Designing a nanobody against a TIGR04076 family protein

The starting design is a 122-residue nanobody set against a TIGR04076 family protein from Bacillota. Every structure here is predicted, and every verdict on binding is computed from those structures rather than measured.

Target sequence: MKKTIKEDWKFEIKVIRDGGCRMGFEEGDTFSCMYECPSGFCPKTMSVLHSLCEAARSGGDYRLLGGSAKDTIDFTCADGVIKFRLHAIHLDD

Starting nanobody: QVQLQESGGGLVQAGGSLRLSCTTSGFTSSIKLISWFRQAPGEEREFVGAIIVRRGSTYYADSVKGRFTISRDNAKNTFYLQMNSLKTEDTAVYYCAALVYDERYEALYMYWGQGTQVTVSS

The predicted pose of the binder on its target:
Amino acid sequence: MKKTIKEDWKFEIKVIRDGGCRMGFEEGDTFSCMYECPSGFCPKTMSVLHSLCEAARSGGDYRLLGGSAKDTIDFTCADGVIKFRLHAIHLDD
Amino acid sequence: QVQLQESGGGLVQAGGSLRLSCTTSGFTSSIKLISWFRQAPGEEREFVGAIIVRRGSTYYADSVKGRFTISRDNAKNTFYLQMNSLKTEDTAVYYCAALVYDERYEALYMYWGQGTQVTVSS
């Protein structure tokens, strides 16, 4: 029986457009994670991030969600003022 | 405007089953993803599962895998969360959420429903 839970994905998140975030995020700020919540990330936006991270872990192709590439997709913060770019990186092949 | 409306919550005994519905309306852009979340009192909102609308593929948190199933109806405006083999730890308010492409930002953003209470008694 195969287990599908492994540390085989890394996620990098970059602020690519800021617009007055309460958290003080600025364009160019970066975050990363594997399973955990990224340190210092927006708690209100974690639901979006988690949904996208799990999509990648499940073999998903971000282009099906409107991403610019299989491994790259943009999403907005919960307040609609920050644009993030998510890059999913498969660590094993 | 845009609405997500959950229904089907209630009280159920452990081991029982319940089906939640998420009815969508007012969306002018296609919904890319429907996610289900839950939140118990004093806890952070927890991912439960999602469906990639275009392909119909589903994925789930480990805590519910094998017990919960996400599906959609033929009219494609309603999504379901079928919950089987319910446990007391499944007690929570359940939310559906939709990721939709926002042309203003050229990025996804998430709309939320109001939530429906599920209580699993022992």
């Amino acid at each position: 029986m195969k287990k599908t839970i492994k540390e085989d994905w890394k996620f990098e998140i970059k602020v690519i457009r800021d617009g007055g975030c309460r958290m003080g995020f600025e364009e160019g700020d970066t975050f990363s994670c594997m399973y955990e919540c990224p340190s210092g990330f927006c708690p209100k936006t974690m639901s979006v991030l988690h949904s996208l991270c799990e999509a990648a872990r499940s073999g998903g192709d971000y282009r099906l969600l409107g991403g610019s590439a299989k491994d790259t997709i943009d999403f907005t913060c919960a307040d609609g003022v920050i644009k993030f770019r998510l890059h999913a990186i498969h660590l094993d092949d | 405007q845009v609405q997500l409306q959950e229904s089907g919550g209630g009280l159920v005994q452990a081991g029982g089953s319940l089906r939640l519905s998420c009815t969508t309306s007012g969306f002018t852009s296609s919904i890319k993803l429907i996610s289900w979340f839950r939140q118990a009192p004093g806890e952070e909102r927890e991912f439960v599962g999602a469906i990639i609308v275009r392909r119909g593929s589903t994925y789930y948190a480990d805590s519910v895998k094998g017990r919960f199933t996400i599906s959609r109806d033929n009219a494609k405006n309603t999504f379901y969360l079928q919950m089987n083999s319910l446990k007391t730890e499944d007690t929570a308010v359940y939310y559906c959420a939709a990721l939709v492409y926002d042309e203003r930002y050229e990025a996804l953003y998430m709309y939320w429903g109001q939530g429906t209470q599920v209580t699993v008694s022992s």

Numbering runs sequentially along each chain, with no antibody scheme. The nanobody's framework residues F37, F47 and W112, joined by S35, Y59, L99 and M110, cover the target's helical stretch from S47 to S58. CDR1 and CDR2 gather around target L64 and L65. CDR3 follows a target strand, where binder L108 forms backbone hydrogen bonds with target D74 and T76. Each step changes the baseline, meaning the best nanobody so far.

1. Y59F in CDR2, with Y105R and Y109V in CDR3, is predicted to stabilize the complex. Without its hydroxyl, binder residue 59 loses a hydrogen bond to the backbone of target S51, but the ring still lies on target E54, A55 and S58. Binder R105 keeps a backbone hydrogen bond to target K83, and V109 rests against target T76, which the tyrosine only grazed. No single change can take the credit, and all three enter the baseline.

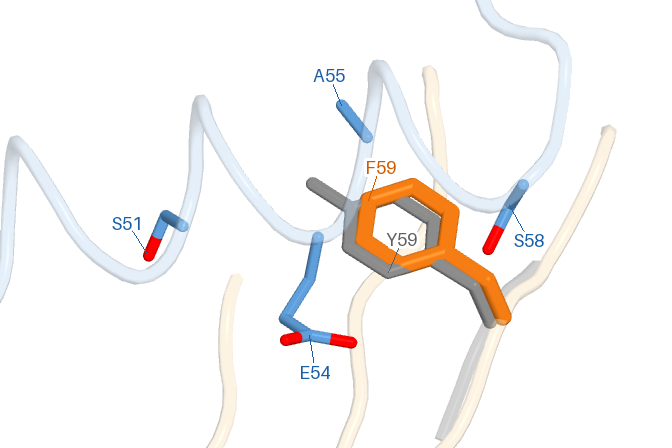
Y59F beside target S51, E54, A55 and S58, with the old side chain in gray, the new one in orange and the target's residues in blue. The close-ups each come from a single predicted structure, whose polar contacts are dashed; some don't hold up in repeat predictions, and the text doesn't count them.

2. Restoring the tyrosine alone, F59Y, leaves predicted binding about the same. The hydrogen bond to target S51 returns and the ring keeps its neighbors. The bond may only repay the cost of taking the hydroxyl out of water. The baseline keeps F59.

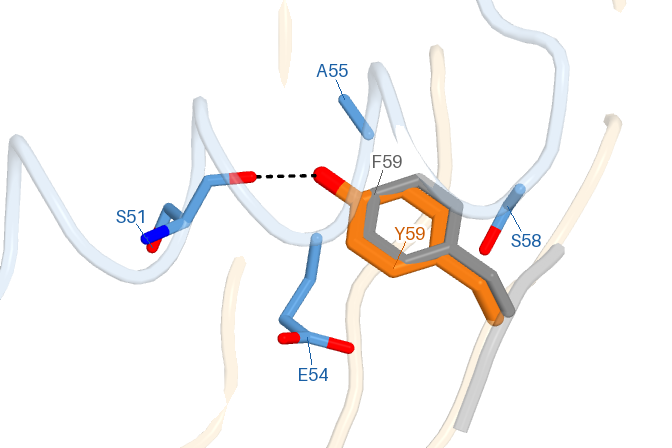
F59Y with target S51, E54, A55 and S58.

3. With M110A in CDR3, the modelled interface holds steady. Methionine lies against target S47 and V48, whereas alanine scarcely reaches V48, so that packing appears dispensable. The change is not carried forward.

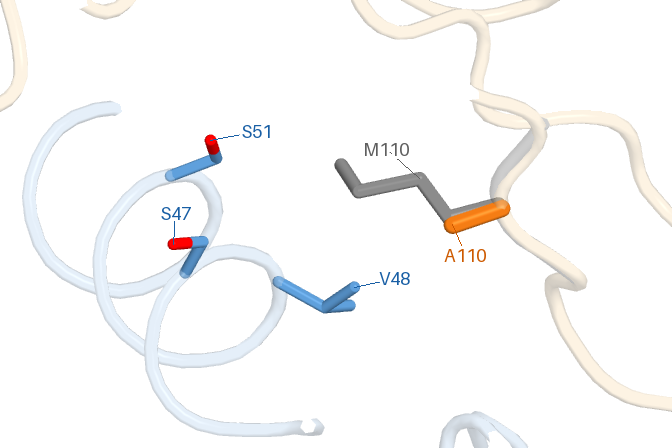
M110A near target S47, V48 and S51.

4. Together, F59H, E106Q and L108W are predicted to weaken binding greatly. The variant cannot be placed reliably, so its contacts are unknown. In the baseline, binder L108 nestles among target L52, I73 and F75 while its backbone pairs with the strand. Tryptophan may be too large for that hydrophobic site, although the other changes could also contribute.

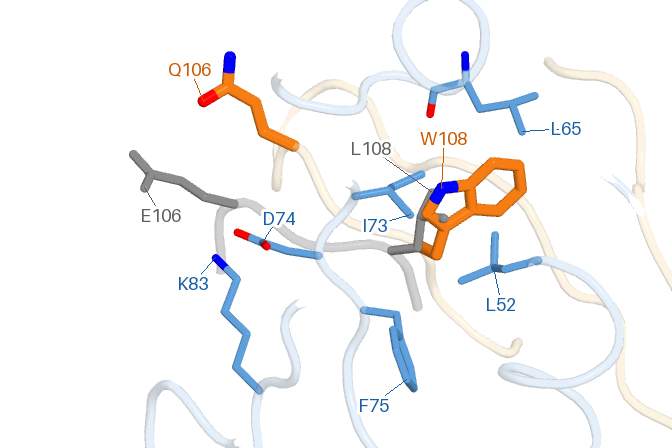
L108W and E106Q with target L52, L65, I73, D74, F75 and K83.

5. R55L in CDR2 makes no appreciable difference to predicted binding. Both side chains lean on target L64, which suggests that this contact uses arginine's hydrocarbon stem and has little need of its charge. R55 stays in the baseline.

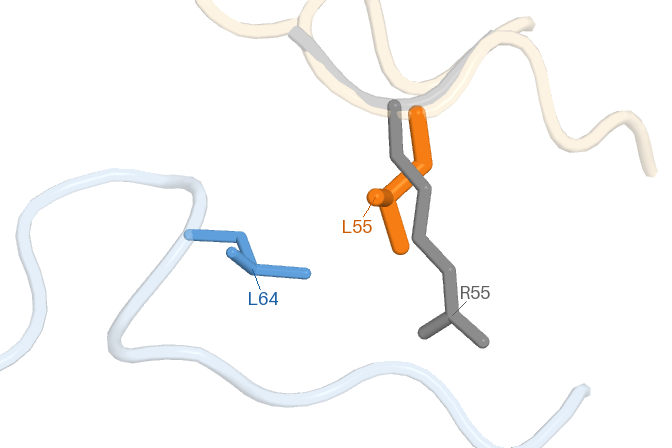
R55L next to target L64.

6. After E106W in CDR3, the modelled interface deteriorates sharply. The glutamate's backbone hydrogen-bonds to target K83, while tryptophan loses that bond and only brushes target D74 and K83. The bulky ring may disturb the loop, and losing a negative charge near the lysine may also matter.

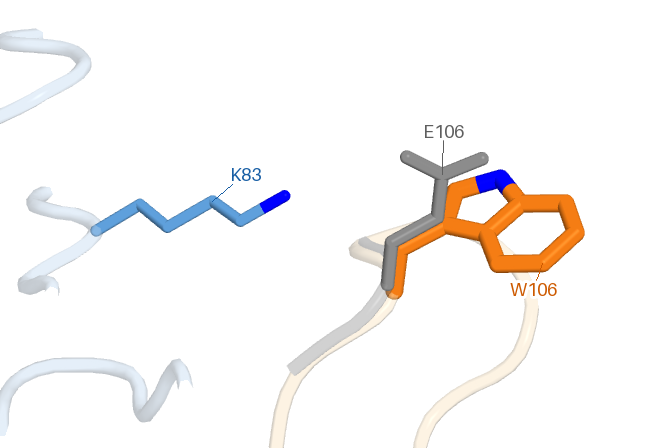
E106W beside target K83.

7. K32G and L33K in CDR1, combined with M110G, are predicted to destabilize the complex severely. No dependable binding geometry emerges. Binder K32 and L33 both touch target L65 in the baseline, so the changes remove one side chain from a hydrophobic contact and put a charge on the other. The glycines may also loosen their loops, and these effects cannot be separated.

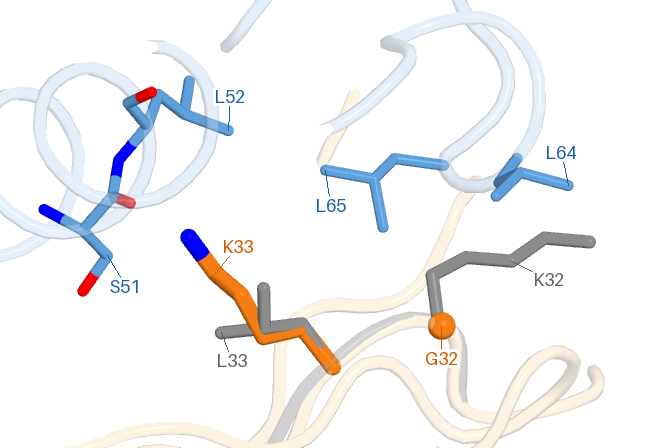
L33K and K32G, overlaid on the baseline pose, with target S51, L52, L64 and L65.

8. The combination of L33V, L99D and Y101V is expected to weaken binding greatly, and it leaves the nanobody's position uncertain. The original side chains meet target L65, V48 and G66, respectively. Burying an aspartate against a valine is a plausible cost, but that change is not tested alone.

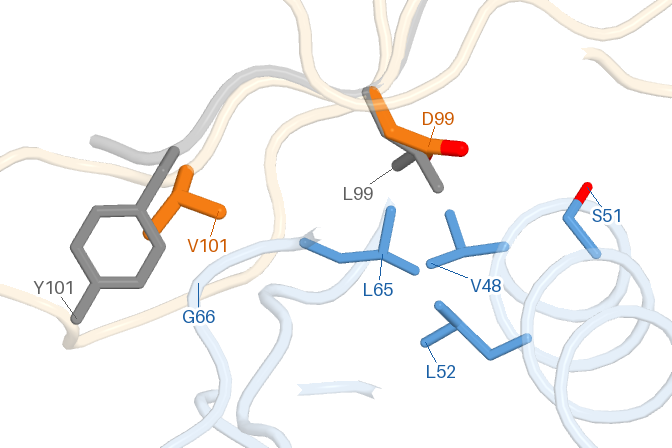
L99D and Y101V, superimposed on the baseline pose, with target V48, S51, L52, L65 and G66.

9. With S35T, F59I and M110P, the modelled interface deteriorates. Threonine keeps the hydrogen bond to target S51 and isoleucine keeps the ring's partners, but proline retains only target V48. Elsewhere, binder L33 leaves target L65, while binder L108 gains that contact and loses a backbone hydrogen bond to target T76. Proline's rigid backbone could be shifting CDR3, though any of the changes may be involved.

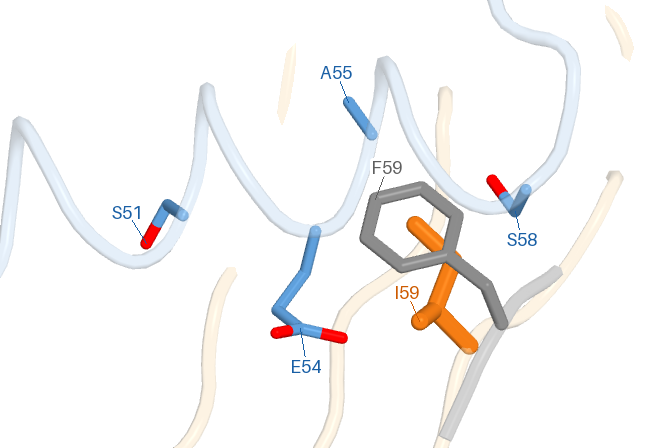
F59I with target S51, E54, A55 and S58.

10. K32R leaves the predicted stability of the complex essentially unchanged. Lysine and arginine both offer a long, positively charged side chain, and both rest on target L65. The baseline retains lysine.

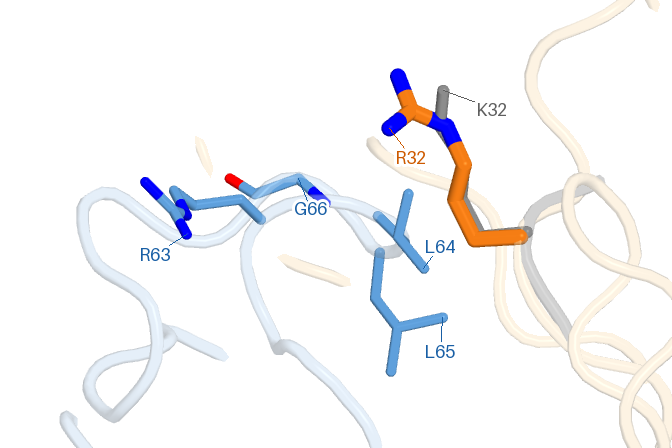
K32R alongside target R63, L64, L65 and G66.

11. F59Y, R105Y and V109I are together predicted to weaken binding. Binder Y59 regains its bond to target S51, Y105 makes the same contacts as arginine, and I109 hardly meets target T76. Since F59Y alone is neutral, the CDR3 changes are the likelier cause, perhaps through looser packing on the strand.

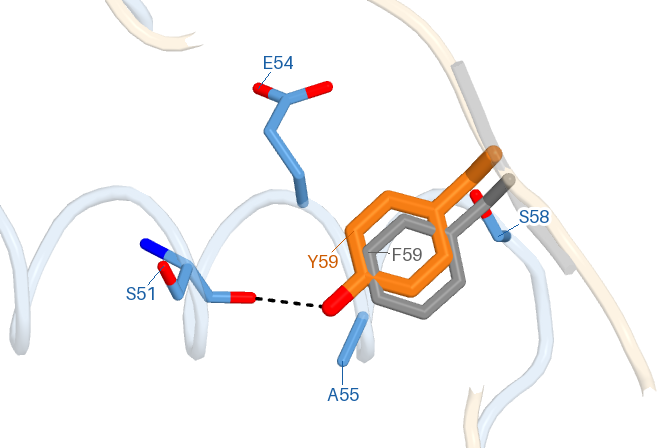
F59Y against target S51, E54, A55 and S58.

12. Under R105T, the modelled interface is about as good as before. Threonine gives up the packing against target T76 but preserves the backbone hydrogen bond to target K83. Arginine therefore seems inessential, although it remains in the baseline.

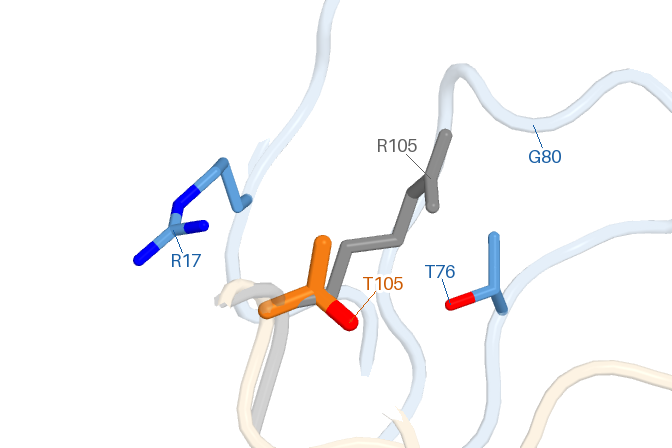
R105T near target R17, T76 and G80.

13. Combining F59Y, A107T and M110A is predicted to destabilize the complex. Binder T107 adds hydrogen bonds to target D74, F75 and T76, and binder Y101 gains one to the backbone of target G66. The other two changes make the same contacts as in steps 2 and 3, where each is neutral. Suspicion falls on threonine or on the combination, but the contacts do not explain the loss.

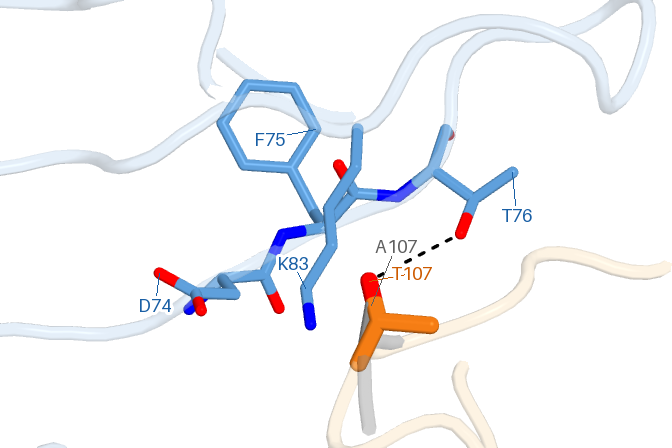
A107T with target D74, F75, T76 and K83.

14. With A107L in CDR3, the modelled interface improves. Leucine keeps alanine's contacts with target D74, F75 and K83 and extends to T76. That target threonine also gains a hydrogen bond from binder R105 and loses one from the backbone of binder L108, although the strand pairing persists. The larger nonpolar side chain probably covers the strand's surface more fully. This design becomes the baseline.

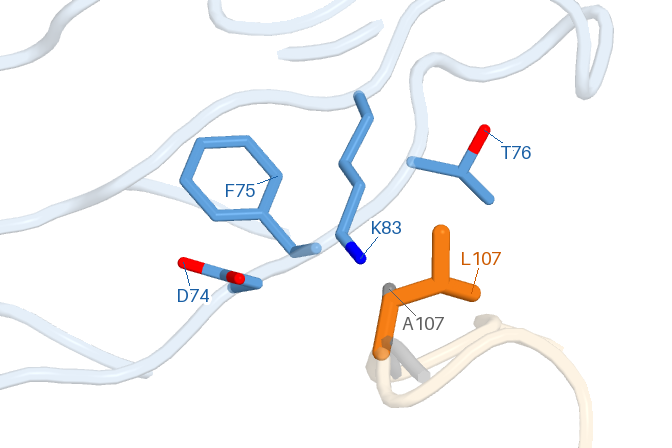
A107L among target D74, F75, T76 and K83.

15. K32L, S57T and L107T are predicted to weaken binding substantially, and no trustworthy arrangement is found. In the baseline, binder K32 touches target L65, while S57 in CDR2 has no consistent partner. Exchanging binder L107 for a shorter, polar residue is a reasonable suspect, as step 13 also suggests, but threonine again comes with other changes.

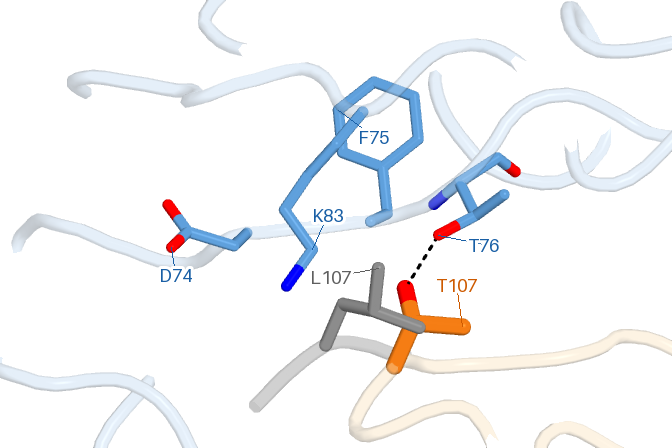
L107T beside target D74, F75, T76 and K83.

16. L107F on its own is predicted to destabilize the complex severely. Leucine fits against target D74, F75, T76 and K83, whereas the phenylalanine variant has no reliable placement. Hydrophobicity is apparently not enough, and a broad, rigid ring may not fit this space.

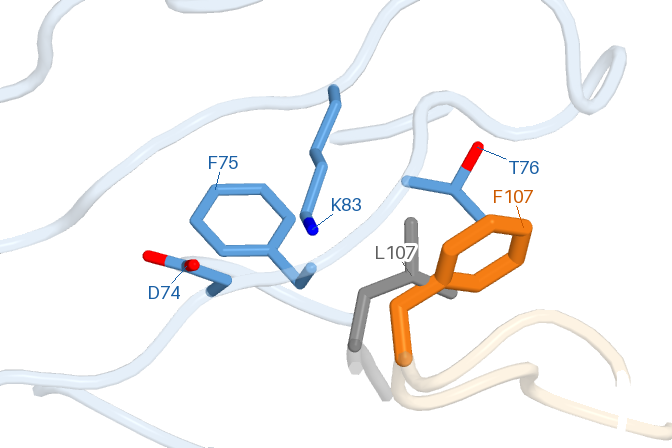
L107F with target D74, F75, T76 and K83.

17. When F59Y, Y101R and L107A are made together, the modelled interface deteriorates. Binder R101 hydrogen-bonds to the backbone of target G66, where tyrosine simply rested. Alanine no longer reaches target T76, and binder R105 trades its hydrogen bond to that residue for packing. This is consistent with undoing step 14, although the effect of Y101R is not isolated.

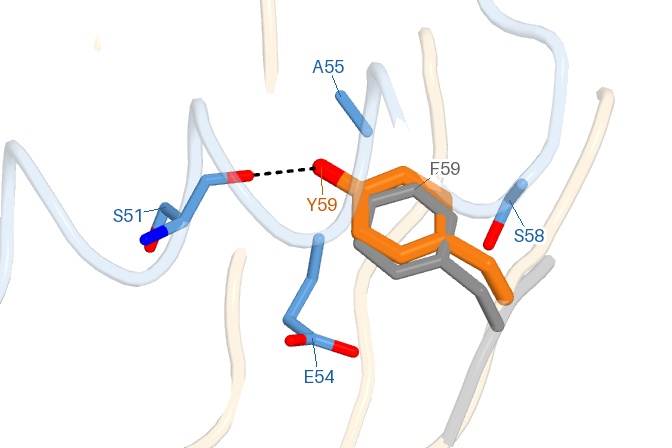
F59Y near target S51, E54, A55 and S58.

18. E106L is predicted to weaken binding greatly, leaving the bound arrangement unresolved. Glutamate makes only glancing contact with target D74 and K83 in this baseline, so direct contacts do not account for the result. Taken with step 6, it suggests that the loop's shape or local charge balance suffers from a hydrophobic residue here.

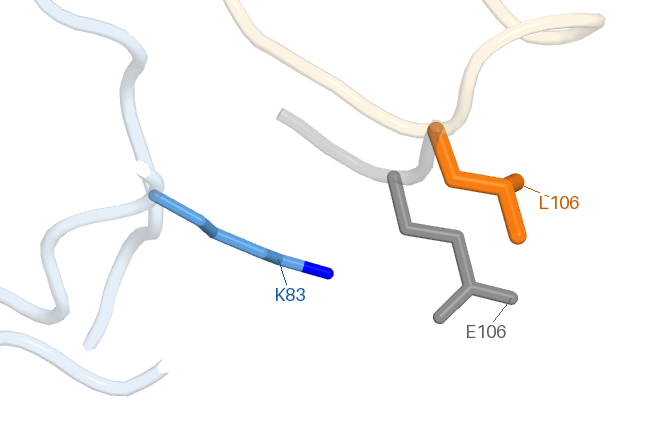
E106L, overlaid on the baseline pose, beside target K83.

19. K32R, R54Y and L107F are jointly predicted to destabilize the complex to a large degree. The new contacts cannot be read with confidence. K32R is neutral in step 10, while L107F alone produces a large loss in step 16 and could suffice here. Little can be learned about R54Y, which replaces a CDR2 arginine lying on target L64.

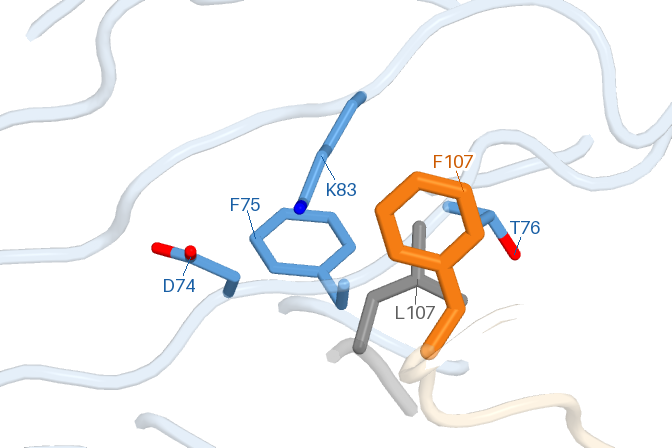
L107F against target D74, F75, T76 and K83.

The best design is the baseline from step 14, carrying Y59F, Y105R, A107L and Y109V. Its modelled interface is confidently placed and greatly improved over the start.

Final nanobody: QVQLQESGGGLVQAGGSLRLSCTTSGFTSSIKLISWFRQAPGEEREFVGAIIVRRGSTFYADSVKGRFTISRDNAKNTFYLQMNSLKTEDTAVYYCAALVYDERRELLVMYWGQGTQVTVSS

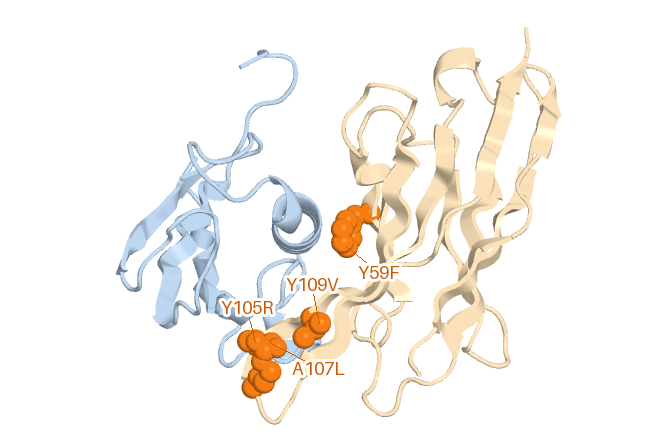
The whole final complex, with the target in pale blue, the nanobody in pale orange and the side chains that differ from the start as orange spheres.

Against this target, the predictions favor a CDR3 that pairs its backbone with target D74 and T76 and covers the strand with medium-sized aliphatic side chains. Binder L107 has the clearest support, while the case for L108 and V109 rests on contacts and combined changes. Glutamate is favored at binder position 106 despite its sparse contacts. On the target helix, either phenylalanine or tyrosine serves at binder position 59, and the favored designs keep nonpolar L33 and L99 facing the target's hydrophobic residues.

Binder positions 32, 55, 105 and 110 are more forgiving, individually accepting arginine, leucine, threonine and alanine, respectively. The predictions argue against phenylalanine at 107 and large hydrophobic residues at 106. Less certainly, they disfavor threonine at 107, tryptophan at 108 and charges at 33 or 99. Overall, they favor well-fitted nonpolar packing over simply adding hydrogen bonds.